# Designing a minibinder against a cyanobacterial transposase helix-turn-helix domain

This site asks a binder to cover a largely nonpolar helical surface, rich in leucine and isoleucine, while accommodating the charged and polar side chains that interrupt it. The target is a transposase helix-turn-helix domain-containing protein from Cyanophyceae, and the sequence used may be a single domain of it.

Target sequence: MVVDHLNYRSCEQIILTLTYLRHLTTFQLLGIQFGVSETTANDIFNYWFPIIGELLPSSLLEQVKKTQVTKKLLRKF

Starting binder, 76 residues: DSFPEAIIEILSIVLDEMKKNAGDDPEKLEKVSRLASNISNADIALRNYGDERLTYRYLLAAASVLLEYIEYRRSQ

The two are predicted to dock like this:
Amino acid sequence: MVVDHLNYRSCEQIILTLTYLRHLTTFQLLGIQFGVSETTANDIFNYWFPIIGELLPSSLLEQVKKTQVTKKLLRKF
Amino acid sequence: DSFPEAIIEILSIVLDEMKKNAGDDPEKLEKVSRLASNISNADIALRNYGDERLTYRYLLAAASVLLEYIEYRRSQ
């Protein structure tokens, strides 16, 4: 994965991912916060969420997955 | 919750899970201790000093500990 060639960048990507887990905000707003595009924020989250998810309680993981499915469906319309 | 408060809360949940998993493994216990210290320092920087840049530095340090922990687990 090209995204984590620098430890600092990986640490920022982890922080971006953690922010989404707590607030369940939009990737557009998250991208503004972190200075990346909506698509890039989404890609960062999709990479790190399963990795960090090994360290999280399953109830939190299930809630985040439900929220993402709902948002993806709304975007198609 | 503010952005730094949200991250501190999630990191505290991760810390609790890491404590449950650590057992007597000195490598895991070392990472638990470092994560706890960085979370505490981020909370102090935010709550006591209102210093968002220092808070973020401690949050980045916490993320670095998580990365080390993830790599350690995957080497086992």

All structures and binding outcomes here come from computation, and none has been measured.

In the starting complex, binder helix 1 runs from target Thr19, His23 and Phe34, past Leu18 and Arg22, to Leu55 and Pro57. Binder helix 3 meets the target between Tyr8 and Ile15 and again between Trp48 and Leu55. Each candidate is made from, and compared with, the parent sequence, meaning the best design up to that point.

1. Glu9Ile is predicted to be severely damaging. In helix 1 of the parent sequence, Glu9 lies against target Arg22 and forms a salt bridge with it. The candidate cannot be placed reliably on the target, so its contacts are unknown. Isoleucine has no way to pair with a positive charge, which suggests that Arg22 is left without a useful partner. The substitution is dropped.

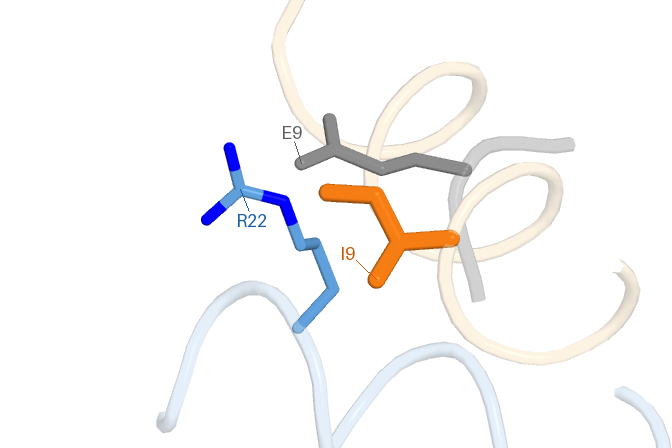
Glu9Ile overlaid on the parent pose beside target Arg22, with the old side chain in gray, the new one in orange and the target in blue. These views use one predicted model apiece and draw its polar contacts as dashes; the discussion ignores those that don't recur across predictions.

2. Arg73Gln is predicted to be tolerated, with no clear gain. This helix 3 position exchanges a contact with target Leu55 for a hydrogen bond to target Glu54, while binder Met18 takes over from Val14 against Leu55. The gains and losses appear to balance, and the parent sequence keeps Arg73.

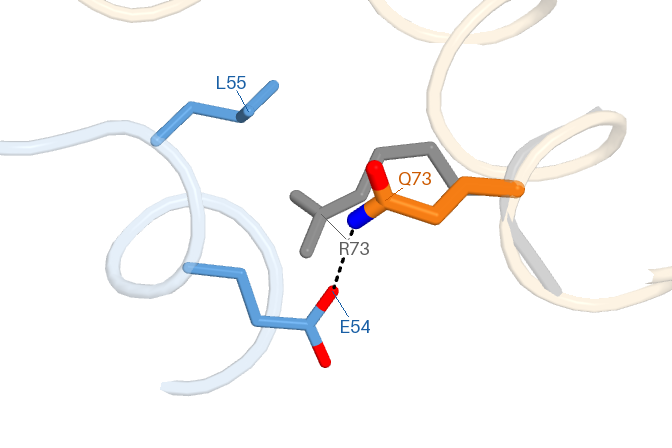
Arg73Gln with target Glu54 and Leu55.

3. Arg74Glu comes out about level in the prediction. Reversing this charge in helix 3 removes a salt bridge to target Glu54, and the glutamate finds no lasting partner. Elsewhere, binder Ala61 picks up a contact with target Met1. The salt bridge seems to contribute little, as is common for ion pairs that compete with water. Arg74 stays.

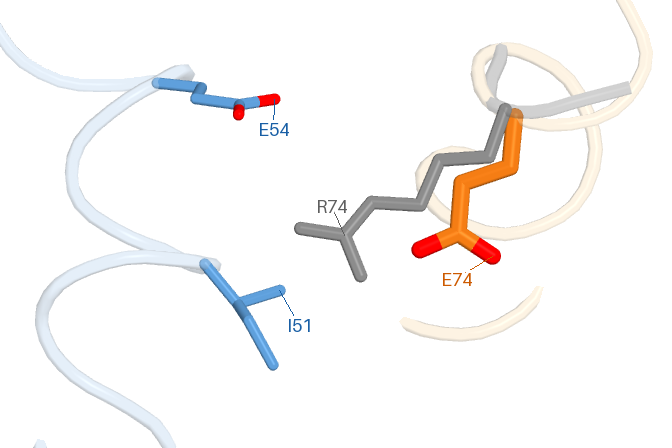
Arg74Glu with target Ile51 and Glu54.

4. The predicted effect of Asp1Trp is roughly neutral. At the binder's N-terminus, Asp1 makes a salt bridge to target Arg22 and a backbone hydrogen bond to target His23. Tryptophan gives these up and only grazes target Gln33, while binder Phe3 loses touch with target Phe34. Chain ends are often mobile, which may make their polar bonds cheap to lose. The substitution is not carried forward.

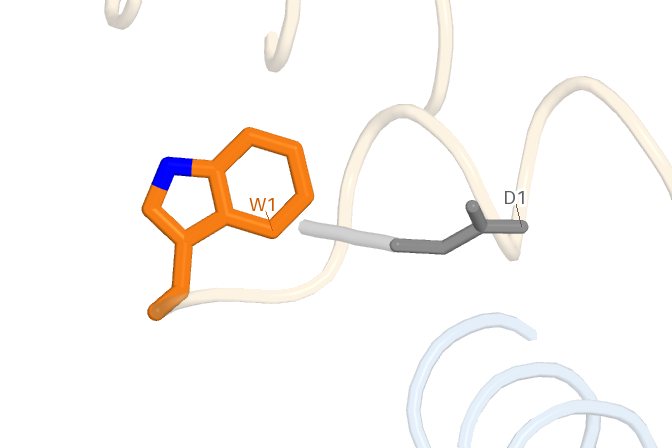
Asp1Trp, with the parent binder overlaid on the new pose and no target residue near enough to draw.

5. Leu66Val is computed to make little difference. Leu66, in helix 3, is only marginally in reach of target Ile14, Leu18 and Leu55, and valine retains just the faint contact with Leu55. Binder Met18 gains a contact with target Leu55 as binder Arg73 loses one, and binder Phe3 parts from target Phe34. The extra length of leucine appears to do little for the interface, and the parent sequence is unchanged.

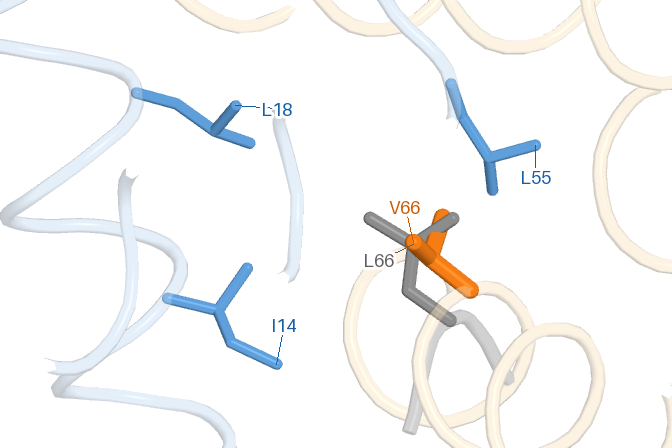
Leu66Val with target Ile14, Leu18 and Leu55.

6. Ile10Glu comes out far behind in the prediction. Ile10, in helix 1, rests against target Leu18 and Arg22. Glutamate keeps only the Leu18 contact, and the salt bridge from binder Asp1 to target Arg22 also disappears. An acid might seem a good match for the nearby arginine, but no such pair forms. The likely cost is that of stripping water from a carboxylate and setting it against a leucine. Ile10 is retained.

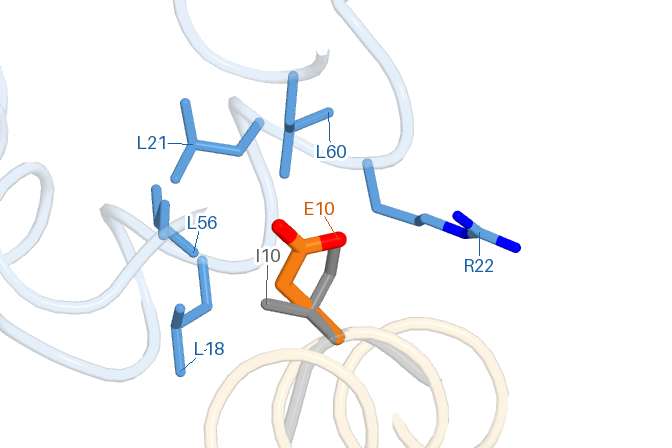
Ile10Glu among target Leu18, Leu21, Arg22, Leu56 and Leu60.

7. Phe3Met is predicted to be advantageous. Near the start of helix 1, methionine meets the same target residues as phenylalanine, Thr19 and Phe34, and binder Asp1 gains a further hydrogen bond to target His23. Since the partners at position 3 are unchanged, the benefit may lie in fit: a flexible thioether chain can adapt to a surface that a rigid ring matches less closely. This candidate becomes the parent sequence.

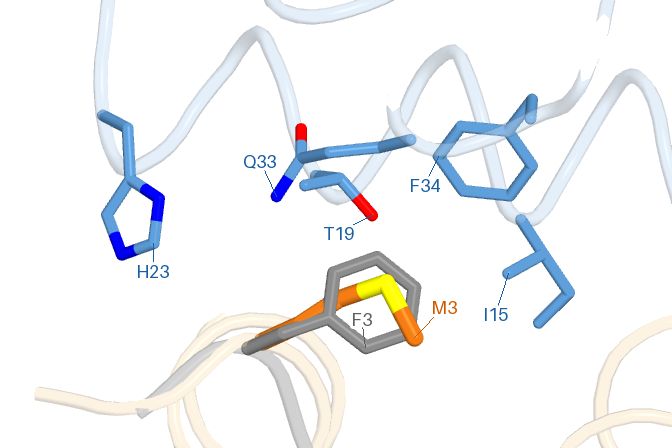
Phe3Met with target Ile15, Thr19, His23, Gln33 and Phe34.

8. Ile7Phe is computed to be strongly unfavorable. Ile7, in helix 1, touches target Ile15 and Leu18, whereas phenylalanine keeps only Ile15. Binder Tyr56 and Leu60 gain contacts with target Ile15, but binder Met3 leaves target Thr19 and binder Asp1 loses its hydrogen bonds to target His23. The pattern suggests that the ring is too bulky and levers the start of helix 1 away from the target. It is not adopted.

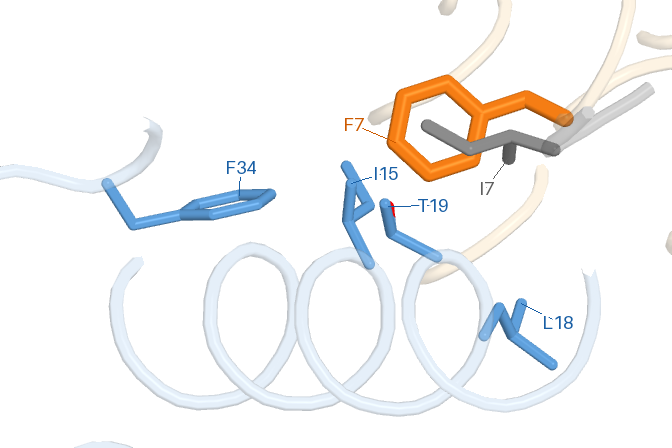
Ile7Phe with target Ile15, Leu18, Thr19 and Phe34.

9. The predicted effect of Ala6Tyr is negative. Ala6, in helix 1, sits against target Arg22 and His23. Tyrosine contacts only Arg22, and binder Asp1 loses its salt bridge and hydrogen bonds to these target residues. Because Asp1Trp is tolerated, those lost bonds are probably not the whole explanation. More plausibly, a methyl group lets the helix approach closely where a phenol ring holds it off. Ala6 stays.

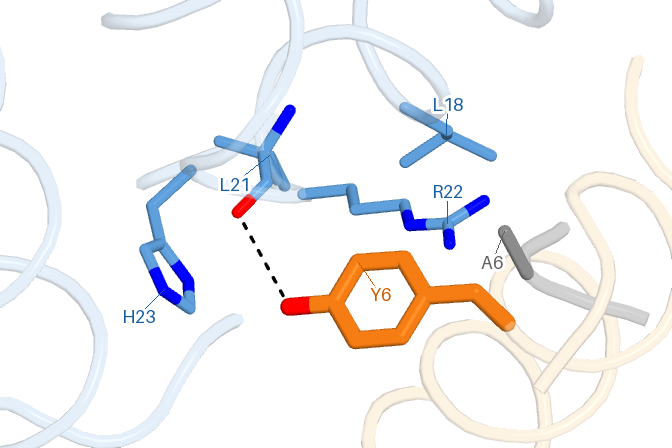
Ala6Tyr with target Leu18, Leu21, Arg22 and His23.

10. Ser37Thr is predicted to be tolerated, without improving on the parent sequence. The position lies in helix 2, and neither side chain makes a persistent contact with the target. Adding a methyl group away from the interface would be expected to matter little, and Ser37 is kept.

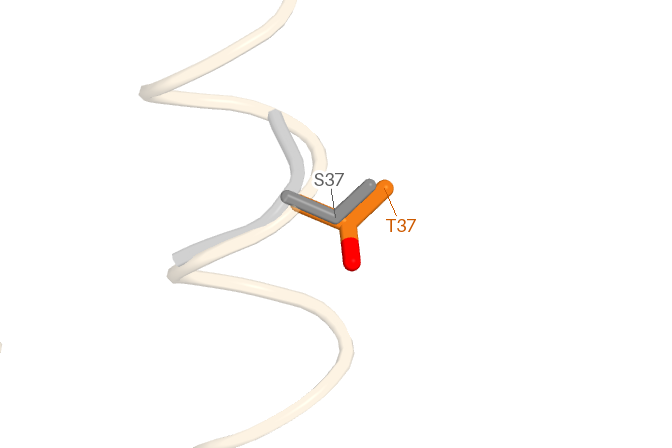
Ser37Thr, with no target residue close enough to show.

11. Leu54Ile comes out neither ahead nor behind in the prediction. Leu54, early in helix 3, just brushes target Met1, and isoleucine has no consistent partner. So light a contact with the end of the target chain appears dispensable. The parent sequence stays as it is.

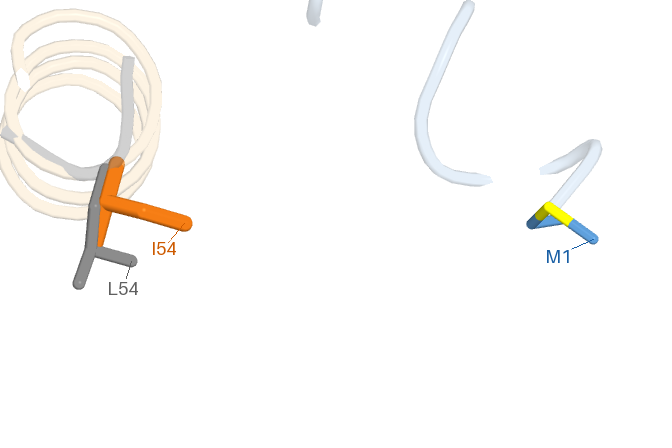
Leu54Ile with target Met1.

12. Ile7Val is computed to be favorable. The shorter side chain keeps target Leu18 and exchanges target Ile15 for Thr19. In helix 3, binder Tyr56 and Leu60 now reach target Ile15, while binder Ala63 no longer does. The same Tyr56 and Leu60 contacts appear with Ile7Phe, so they cannot by themselves explain the gain. A reading that fits both candidates is that space at position 7 is tight, and that valine lets helix 1 settle while still covering Leu18. Val7 joins Met3 in the parent sequence.

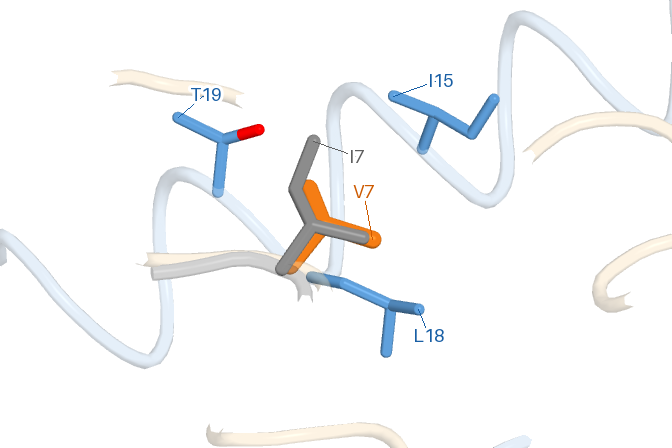
Ile7Val with target Ile15, Leu18 and Thr19.

13. Arg74Ala has a large negative predicted effect. In the current parent sequence, Arg74 no longer forms a salt bridge to target Glu54 and only skims target Ile51. The alanine candidate yields no dependable bound structure. These contacts do not explain the result, particularly as glutamate is tolerated here in the starting binder. A long polar side chain may matter in some other way, or the intervening substitutions may have changed the position's role. Arg74 is retained.

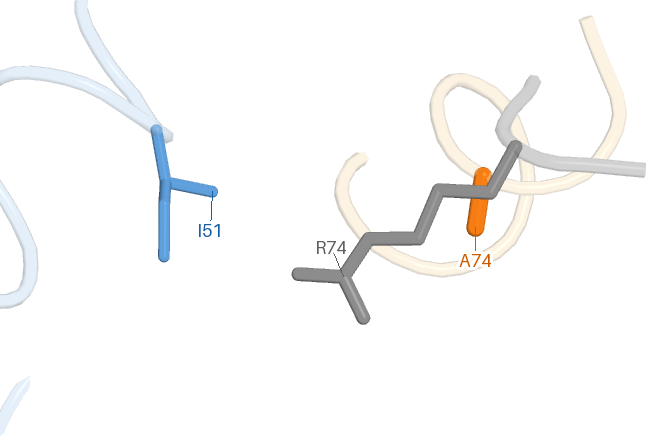
Arg74Ala overlaid on the parent pose, with target Ile51.

14. Val14Lys is predicted to be highly damaging. Val14, in helix 1, lies against target Leu55, and with lysine the binder's placement becomes too uncertain to assign contacts. The Val14 contact disappears without penalty in Arg73Gln, so the trouble more likely comes from pushing a long, charged side chain into a nonpolar patch. The substitution is dropped.

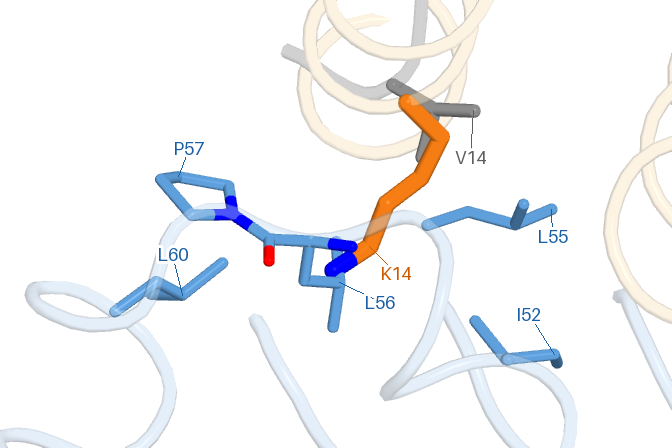
Val14Lys overlaid on the parent pose, with target Ile52, Leu55, Leu56, Pro57 and Leu60.

15. Ile10Val falls far behind in the prediction. Ile10 now spans target Leu18, Leu21 and Arg22, and no trustworthy complex emerges for the valine candidate. Valine is still nonpolar and branched, so the missing carbon probably leaves a gap in the packing. Together with Ile10Glu, this suggests that the position needs both hydrophobicity and reach. The same trimming is favored at position 7, a helical turn away, which shows how local these preferences are. Ile10 stays.

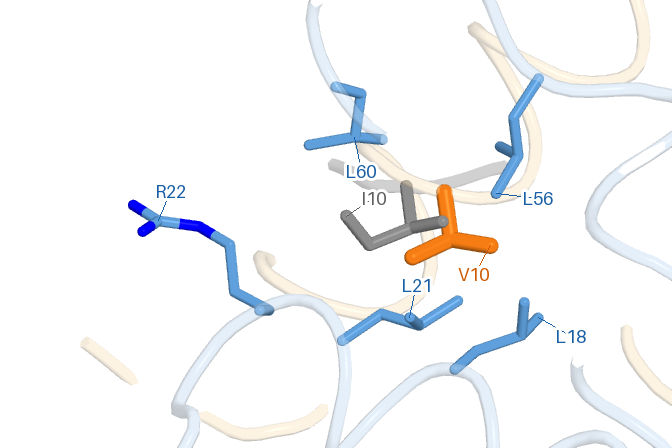
Ile10Val overlaid on the parent pose, with target Leu18, Leu21, Arg22, Leu56 and Leu60.

16. Leu11Asp is computed to be very unfavorable. Leu11, in helix 1, helps cover target Leu18, whereas aspartate holds no stable contact. Losses spread along the binder: Asp1 gives up a hydrogen bond to target His23, Val7 leaves target Thr19, and Glu17 leaves target Leu55. Aspartate is short, charged and a poor helix former, so it may both uncover Leu18 and unsettle the helix. Leu11 is kept.

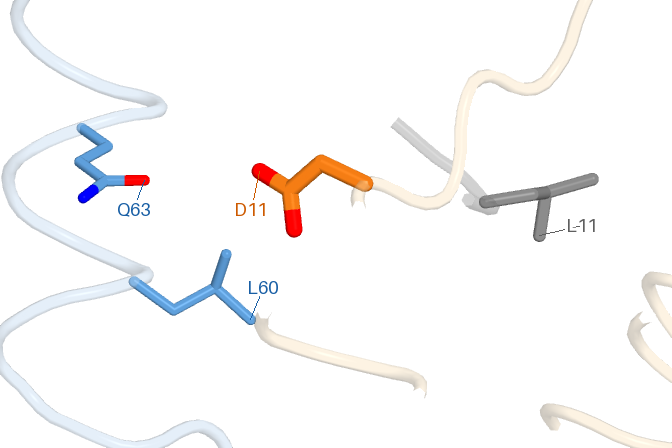
Leu11Asp, with the parent binder overlaid on the new pose and target Leu60 and Gln63 drawn.

17. Met3Trp comes out behind in the prediction. In this parent sequence, Met3 touches target Thr19 and Gln33. Tryptophan retains only Gln33, and farther along helix 1, binder Glu17 loses its contact with target Leu56. Methionine is thus preferred to both aromatic residues tried here, consistent with a surface that suits a slender, flexible side chain. Met3 remains.

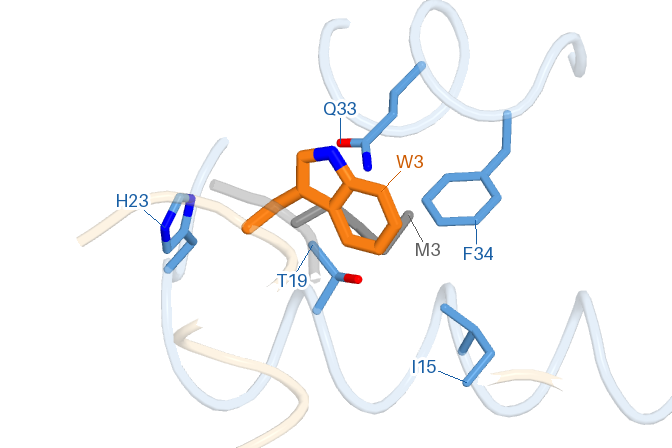
Met3Trp with target Ile15, Thr19, His23, Gln33 and Phe34.

The best design overall is Phe3Met/Ile7Val. It comes out far ahead of the starting binder in the prediction, and its interface is modelled with confidence.

Final sequence: DSMPEAVIEILSIVLDEMKKNAGDDPEKLEKVSRLASNISNADIALRNYGDERLTYRYLLAAASVLLEYIEYRRSQ

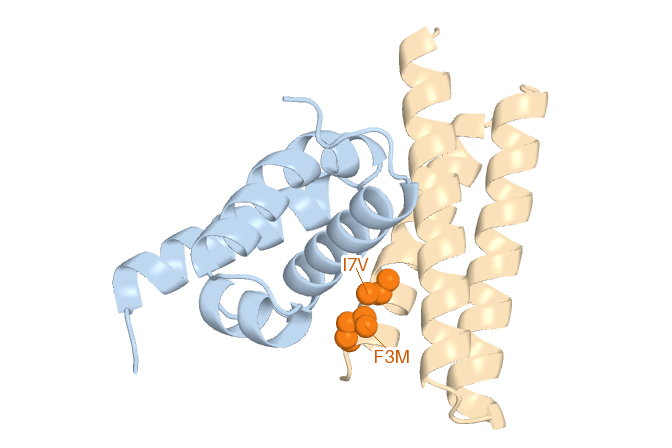
The whole final complex, with the target in pale blue, the binder in pale orange and the side chains changed by Phe3Met/Ile7Val as orange spheres.

Against this target, the predictions favor a closely fitted nonpolar face on binder helix 1. Val7, Ile10 and Leu11 gather around target Leu18, while Ile13 and Val14 extend that face to target Pro57 and Leu55. Side-chain size matters at each step: the predictions prefer flexible methionine at position 3, small alanine at 6, compact valine at 7 and the full length of isoleucine at 10. They also favor keeping Glu9 beside target Arg22, although in the final model it is binder Asp1 that forms the salt bridge.

Helix 3 supplies the other side of the modelled interface. Binder Tyr56, Leu60, Ala63 and Leu67 cover the target between Ser10 and Ile15, along with Trp48, and binder Tyr69 and Ile70 meet the patch around target Leu55. These largely nonpolar residues are not varied here, so their ideal side chains are unknown. Binder positions 1, 37, 54, 66 and 73 each accept the substitution tried, without predicted benefit.

The predictions argue against aromatic bulk at binder positions 3, 6 and 7, against charge at 10, 11 and 14, and against replacing the acid at 9 with a nonpolar residue. They also disfavor cutting position 74 back to alanine, even though its side chain makes little contact with the target.